The target is a GDSL esterase/lipase from Pentapetalae, possibly a single domain of the protein.

Target sequence: MAAQIDDHGCATPFNDVARFFNSRLKAAVVQLRKDLPLAAMTYVDIFSVKHSLITQAKKLGFENPLLACCGHGGKYNYDKNRKCGSKVTVNGKEIMVAKSCKVPAVRINWDGVHYTEAANKWVYDQIINGSYSDPPIPMEMACRVMDH

Starting minibinder: MKKRVIVLVFVYKYDKKTGKYNLIELLVFDIDDDDDDDLKEMASYISSFVSKQGGNIKVIFFDFSSLLS

This is the structural model for those sequences.
């Protein structure tokens, strides 16, 4: 499973750290269910939503899933020293060094830190329909809070 | 390696007057990835808070760590 993820450009050591924390969080939720049997506990697996988005990017109509839409060089057009909207002084003039791509609507990564509006909408839809929740139920009550 | 993880916890209670669950608490936990004590403190806080509510509670956990990375 993890080896197939590397074929899509995901960093294996970073994925391992995220999976380890997710398993510890899930264990805490399991213990909370045992301690509070009268409360309904739902866990939403955001890591799996994002992972699925990246691995299914082409099928979902997204292009260049790891490449930042707004950036100035670096791997995947992300440089932590020259972020989207950054300006540098060259010969006493401020110049904007990070530019937006032409069609953000087909991109997942906005600036190396944030997702695009299109990608966020897809993620939101998966959260709301319960596909990545345990138990896997629609999140109608949570939708009222998340609409903000 | 120091990595911060954000966990959002939504706590709802059933409101007999409206017949719906209302949000009564939104908790934000900033957890050090390699510190098991932070997770235990979160669980202890949630357990204490929820046990005082008298039932009809729904709790939703969001692991935002993947969204911020």
């Amino acid at each position: 499973m993890a080896a197939q993820i590397d074929d899509h450009g995901c960093a294996t050591p970073f994925n391992d750290v995220a999976r380890f924390f997710n398993s510890r969080l899930k264990a805490a939720v399991v213990q909370l269910r045992k301690d509070l049997p009268l409360a309904a506990m739902t866990y939403v697996d955001i890591f799996s939503v994002k992972h699925s988005l990246i691995t299914q990017a082409k099928k979902l109509g997204f292009e260049n899933p790891l490449l930042a839409c707004c950036g100035h060089g670096g791997k995947y057009n992300y440089d932590k020293n020259r972020k989207c909207g950054s300006k540098v002084t060259v010969n006493g003039k401020e110049i904007m060094v990070a530019k937006s791509c032409k069609v953000p609507a087909v991109r997942i990564n906005w600036d190396g830190v944030h997702y695009t509006e299109a990608a966020n909408k897809w993620v939101y839809d998966q959260i709301i329909n319960g596909s990545y929740s345990d138990p896997p139920i629609p999140m109608e009550m949570a939708c009222r809070v998340m609409d903000h | 390696m120091k990595k911060r993880v954000i966990v959002l916890v939504f706590v709802y209670k059933y409101d007999k007057k409206t017949g719906k669950y209302n949000l009564i608490e939104l908790l934000v936990f900033d957890i050090d990835d390699d510190d098991d004590d932070d997770l235990k403190e979160m669980a202890s806080y949630i357990s204490s808070f929820v046990s005082k509510q008298g039932g009809n509670i729904k709790v939703i956990f969001f692991d935002f760590s993947s969204l911020l990375s």

All structures and binding effects described here are computed rather than measured.

The first mutant is F61W+L67E. The binder's Phe61, on its third strand, lies against target Val29, Leu32, Met41 and Tyr43, while Leu67, in its tail, touches target Ile46. The mutant is flagged as probably far looser than the starting design and is set aside. No reliable complex emerges, so excess bulk at 61 and a charge beside a hydrophobic residue both remain possible causes.

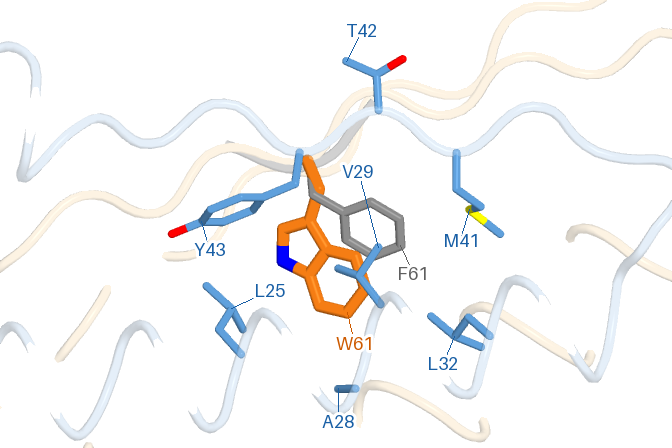
F61W near target Val29, Leu32, Met41 and Tyr43, with the old side chain gray, the new one orange and target residues blue. These views use one predicted model apiece and draw its polar contacts as dashes; the text counts only contacts that most of the models share.

In L23F+V59I, the binder's second strand gives up Leu23, which touches target Val145, and its third gives up Val59, which rests on target Met41 and shares backbone hydrogen bonds with Ala40 and Thr42. With these mutations present, the binder's hold is expected to loosen. Ile59 preserves the valine's interactions, but Phe23 finds no stable partner, which may explain the loss.

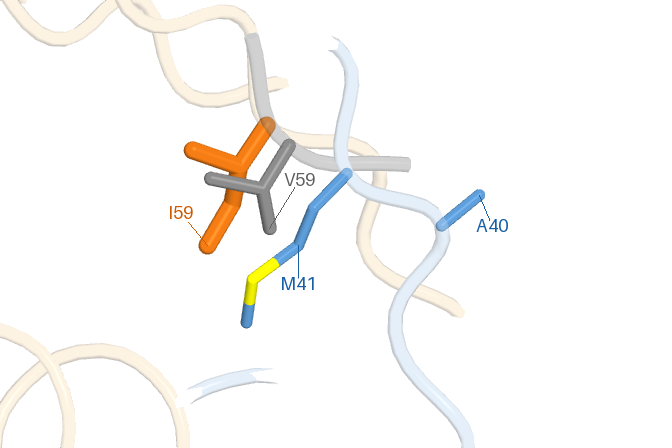
V59I beside target Ala40 and Met41.

V50A+I60L alters the binder's helix, where Val50 meets target Leu36, and its third strand, where Ile60 meets target Met139. Predicted affinity falls, and the placement of the binder becomes uncertain. Alanine offers less hydrophobic surface and leucine favors strands less than isoleucine does, but neither can be singled out.

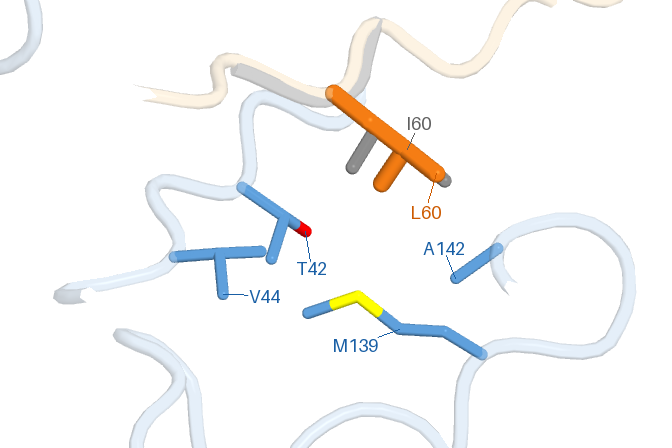
I60L with target Thr42, Val44, Met139 and Ala142.

K20D+Y21W changes second-strand residues that only graze the target, Lys20 at Arg144 and Tyr21 at Met141. The model suggests that affinity stays about where it was, and the starting design is retained. Both new side chains merely brush target Arg144, apparently too peripherally for charge or ring size to matter.

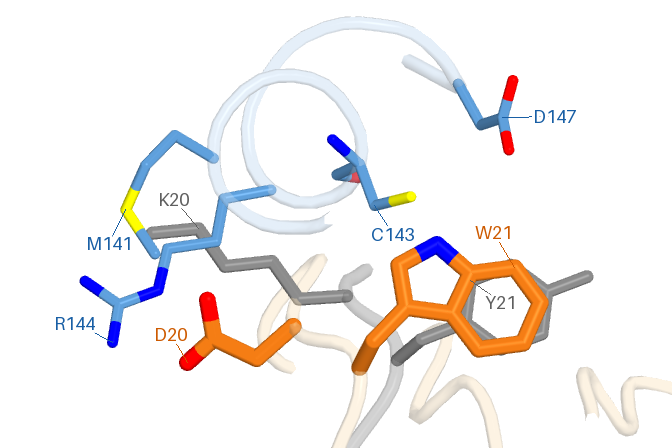
K20D+Y21W near target Met141, Cys143, Arg144 and Asp147.

D33S+D63P replaces a loop aspartate whose backbone hydrogen-bonds to target Arg24 and a third-strand aspartate lying against target Phe21 and Leu25. After these mutations, the binder is predicted to hold on more tightly, and this mutant becomes the working design. Ser33 keeps the hydrogen bond and adds contact with target Phe21, Pro63 settles against target Leu25 and Tyr43, and the binder's Lys3 reaches target Val17. Removing carboxylates from a hydrophobic surface plausibly lowers the cost of burying it, although the two contributions cannot be separated.

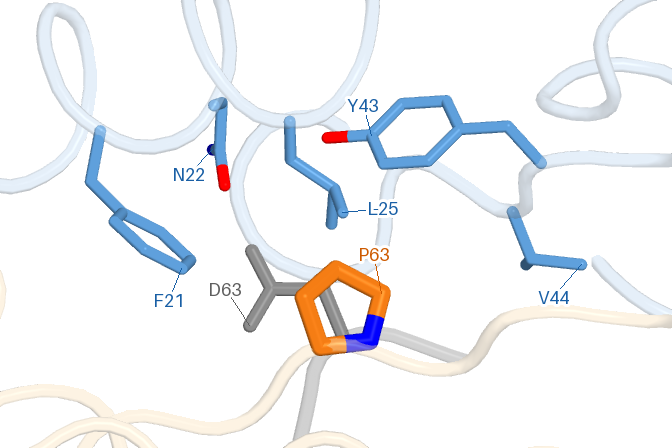
D63P among target Phe21, Asn22, Leu25, Tyr43 and Val44.

D36E+V50F enlarges two residues of the binder's helix: Asp36, which forms a salt bridge with target Arg24, and Val50, which touches target Leu36. The prediction flags it as much looser than the working design. Without a dependable structure, one can only suggest that the ring crowds the interface or the longer acid misaligns the bridge.

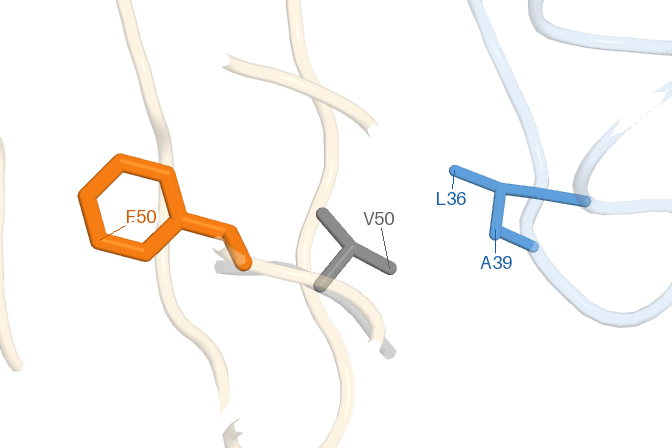
V50F, overlaid on the earlier design's pose, beside target Leu36 and Ala39.

D35W+V50M again replaces the valine facing target Leu36, along with the binder's loop residue Asp35, whose backbone bonds to target Arg24. Given this pair, the modelled hold loosens. Met50 still touches target Leu36, and Trp35 spreads over target Val17, Phe20 and Phe21, but the hydrogen bond disappears, as do the contacts of binder Lys3 with target Val17 and binder Leu39 with target Phe21. The indole may displace useful interactions as it makes its own.

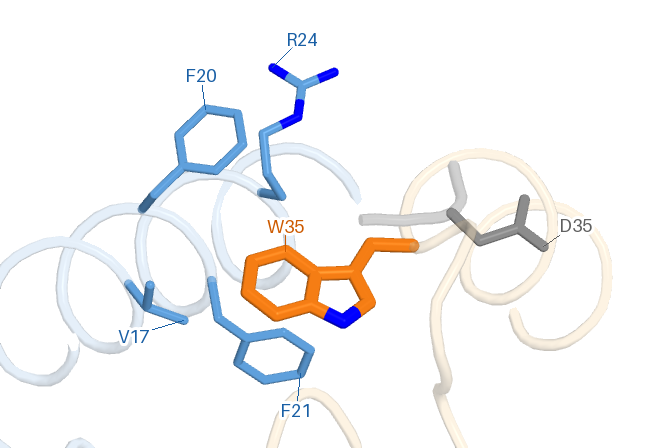
D35W with target Val17, Phe20, Phe21 and Arg24.

In K3M+I57Q+F61L, the outgoing residues are Lys3, against target Phe14 and Val17, Ile57, against target Ala39, and Phe61, in the hydrophobic patch around target Leu32. Computed affinity holds steady, and the mutant is not adopted. Met3 shifts to target Val17 and Ala18, while Gln57 and Leu61 keep their backbone bonds but lose side-chain packing, the leucine retaining only target Val29. A new backbone bond from binder Gly55 to target Ala39, and contact between binder Asn56 and target Leu38, may compensate.

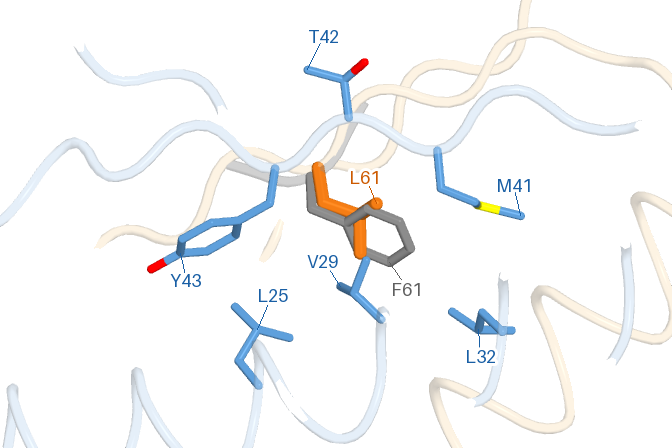
F61L with target Val29, Leu32, Met41 and Tyr43.

L67V+S69N modifies the binder's tail, where Leu67 now only skims target Phe14 and Ser69 has no consistent partner. The model leaves affinity essentially unchanged, and the working design stands. Neither new residue engages the target, so the tail seems to contribute little at this stage.

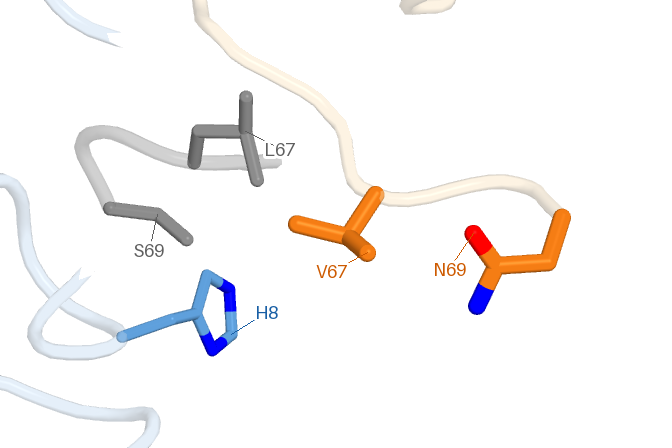
L67V+S69N near target His8, with the old binder overlaid on the new pose.

L39Y+K58E+I60H replaces the helix's Leu39, which sits against target Phe21, Arg24 and Leu25, and the third strand's Lys58 and Ile60, which touch target Met141 and Met139, respectively. Afterwards the predicted grip is weaker. The binder shifts: Tyr39 loses target Leu25, Glu58 moves to Ala40, and His60 touches Thr42 as well as Met139. Binder Ile31 also leaves target Phe21, and Pro63 trades target Tyr43 for Phe21, suggesting that the new side chains disturb the wider fit.

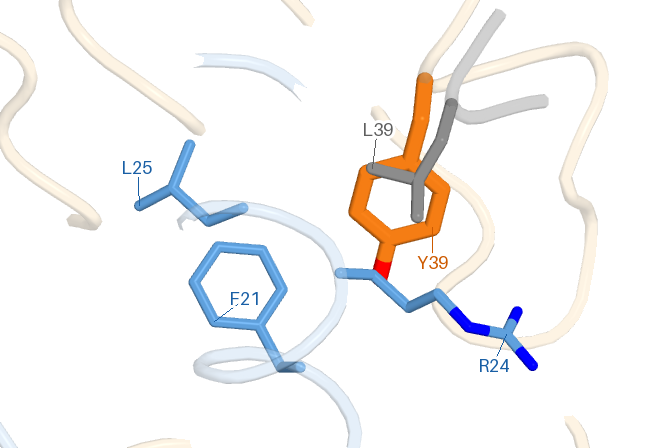
L39Y beside target Phe21, Arg24 and Leu25.

K3E+I60M+F61Y reverses the charge next to target Phe14 and Val17 and changes the strand residues facing target Met139 and the Leu32 patch. This combination is flagged as probably looser. Every earlier contact of these residues survives, and Met60 adds target Thr42, so the contacts offer no explanation. Placing a carboxylate and a hydroxyl against hydrophobic surfaces may carry a cost.

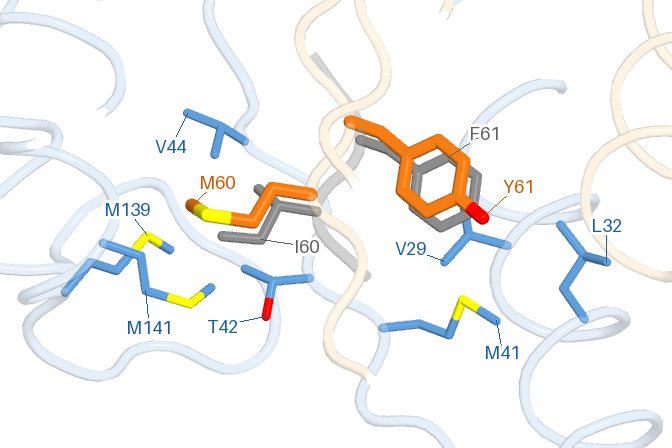
I60M+F61Y with target Val29, Leu32, Met41, Thr42 and Met139.

I60A+S65N trims the isoleucine against target Met139 and replaces a tail serine that has no lasting contact. With both in place, the hold is expected to tighten, and the mutant becomes the working design. Ala60 only brushes target Thr42 and Met139, whereas Asn65 rests on target Ala18 and hydrogen-bonds to Asn22. Binder Val7 gains target Leu25, although Phe61 loses target Tyr43. The new polar anchor is a plausible source of the gain, and the smaller alanine may help the strand settle.

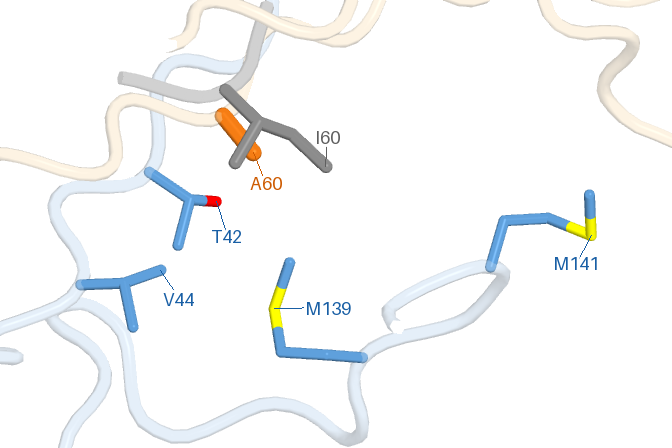
I60A near target Thr42, Val44, Met139 and Met141.

V7A+D36N shortens the first-strand valine touching target Phe21 and Leu25 and neutralizes the aspartate paired with target Arg24. Modelled affinity drops. Ala7 no longer reaches the target, and Asn36 offers a hydrogen bond in place of the salt bridge. Both changes probably weaken the grip on this target helix, where binder Ser33 also loses Phe21.

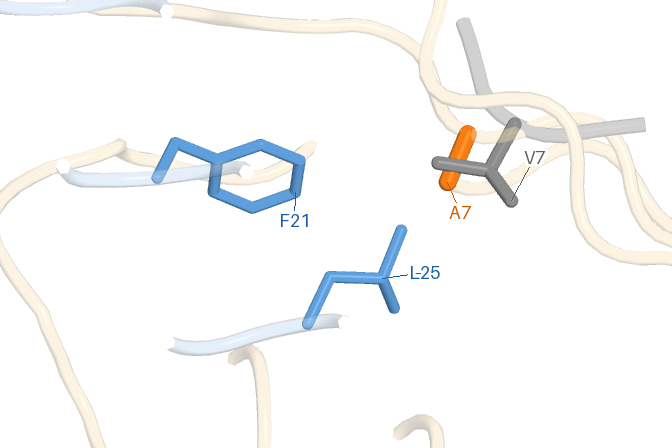
V7A opposite target Phe21 and Leu25.

M1L+K3V+S47K changes the binder's N-terminus, where Met1 touches target Phe14 and Lys3 touches Phe14 and Val17, and its helix, where Ser47 grazes target Leu32 and Leu36. The model suggests higher affinity than before, and all three mutations are carried forward. Leu1 covers target Pro13, Phe14 and Val17, Val3 keeps the lysine's partners, and Lys47 lies along target Asp35 and Leu36, forming a salt bridge with the aspartate. Binder Phe10 also gains target Ala142. Better hydrophobic coverage and complementary charge could each contribute.

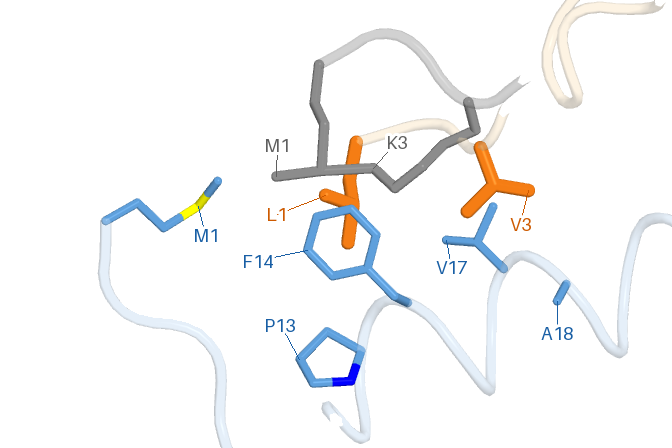
M1L+K3V near target Pro13, Phe14, Val17 and Ala18, with the old binder overlaid on the new pose.

F64P+L67I replaces Phe64, which ends the third strand against target Ile46, Val145 and His148, and Leu67, by now nestled among target Phe47, Lys50, His51 and Ile54. After these mutations, the binder is predicted to hold on more loosely. Pro64 turns to target Phe21, Asn65 moves toward target Ile46 and Lys50, and Ile67 makes no steady contact. Proline's constrained backbone may redirect the tail away from the site it had occupied.

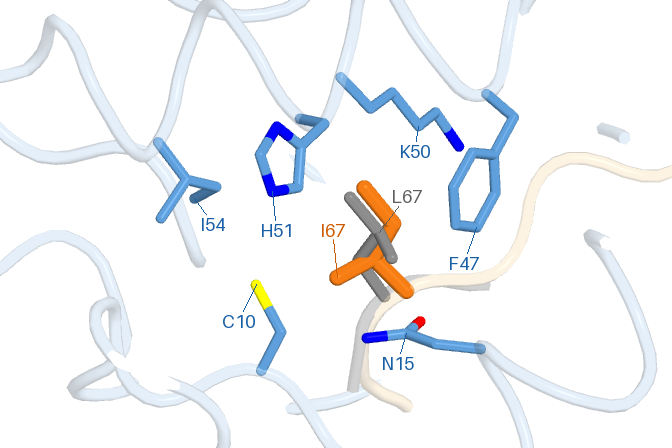
L67I with target Phe47, Lys50, His51 and Ile54.

S33A+A60N+F64Y alters the serine at target Phe21 and Arg24, the alanine near target Thr42 and Met139, and the ring against target Ile46, Val145 and His148. It is flagged as probably weaker than the working design. Ala33 preserves the serine's interactions and Asn60 touches target Met139, but Tyr64 retains only His148. The hydroxyl may suit the aliphatic site poorly, though binder Leu1 and Val7 also lose contacts.

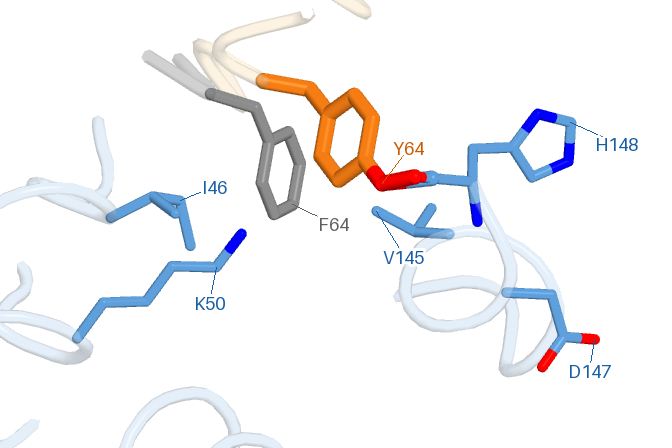
F64Y near target Ile46, Val145 and His148.

Y21W+L39M exchanges the binder's Tyr21, now skimming target Glu140, and Leu39, against target Phe21, Arg24 and Leu25. With this pair, the expected hold is about the same, and the working design is kept. Trp21 makes no lasting contact, while Met39 keeps the leucine's partners and adds target Ala28. A flexible hydrophobic chain appears acceptable here, though binder Phe10 loses target Ala142.

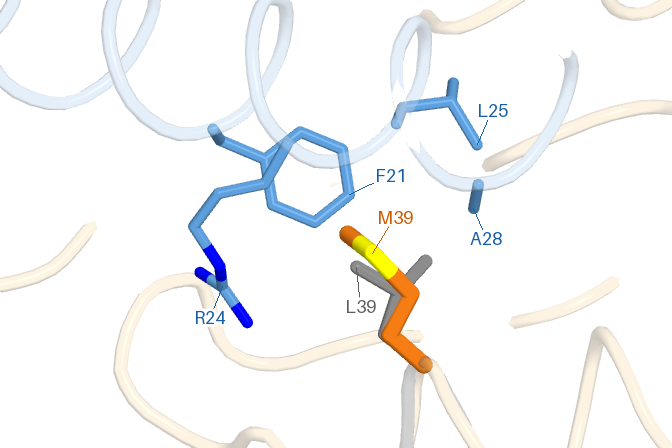
L39M with target Phe21, Arg24, Leu25 and Ala28.

F61M+F64W replaces the ring against target Val29, Leu32 and Met41 and the ring against target Ile46, Val145 and His148. Predicted affinity declines. Trp64 keeps the same partners, whereas Met61 retains its backbone bonds but packs only against Val29. Binder Val7 and Lys47 also lose target Leu25 and Leu36, respectively. Reduced packing is a likely cause, here perhaps without the compensation that accompanied Leu61.

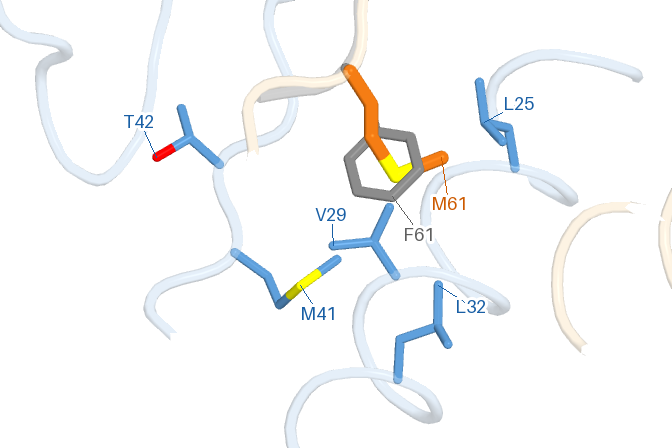
F61M with target Val29, Leu32 and Met41.

K47Y+A60S+F61T replaces the lysine paired with target Asp35, the alanine near target Thr42 and Met139, and the phenylalanine against target Val29, Leu32 and Met41. The model puts affinity far lower than before. Tyr47 still touches target Asp35 and Leu36 but cannot form the salt bridge, and Ser60 remains marginal. Thr61 adds a hydrogen bond to the backbone of target Thr42 while giving up Leu32 and Met41. That bond seems a poor exchange for the lost packing and charge pairing.

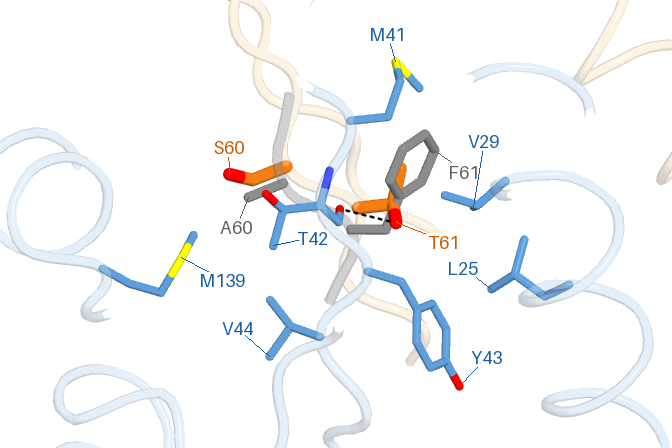
A60S+F61T with target Val29, Met41, Thr42, Val44 and Met139.

The best design overall carries M1L+K3V+D33S+S47K+I60A+D63P+S65N and is predicted to bind far better than the starting design, with a confidently modelled interface.

Final sequence: LKVRVIVLVFVYKYDKKTGKYNLIELLVFDIDSDDDDDLKEMASYIKSFVSKQGGNIKVAFFPFNSLLS

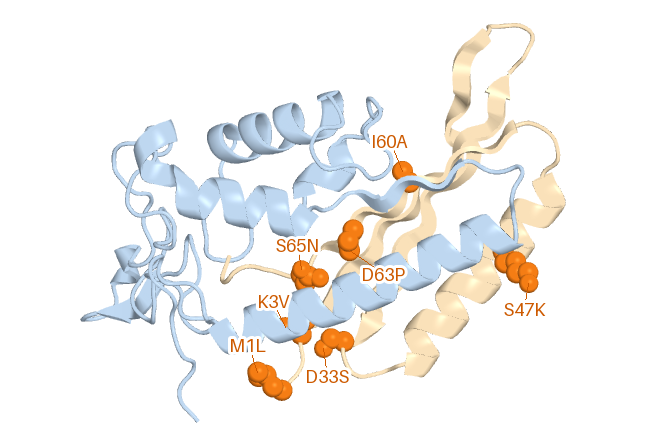
The final complex, with the target pale blue, the binder pale orange and side chains that differ from the start as orange spheres.

The predictions favor a binder whose third strand pairs, through the backbones of residues 57, 59 and 61, with target Ala40, Thr42 and Val44. Phenylalanine is preferred at 61, facing target Val29, Leu32 and Met41, and at 64, facing Ile46, Val145 and His148. Position 60 can be as small as alanine, and proline at 63 suits target Leu25 and Tyr43. The target surface from Pro13 to Leu25 favors aliphatic side chains at binder positions 1, 3, 5, 7, 31 and 39, with a small, uncharged residue at 33. Valine at 50 meets target Leu36, and leucine at 67 fits beside target Phe47 and Ile54.

Polar residues are favored where they have a definite partner: binder Asp36 with target Arg24, Lys47 with target Asp35, and Asn65 with target Asn22. The predictions argue against breaking these salt bridges, placing charges or polar groups against the hydrophobic patches, resizing Val50, or putting proline at 64. Because the mutations were always tested in groups, these preferences for individual positions remain inferences.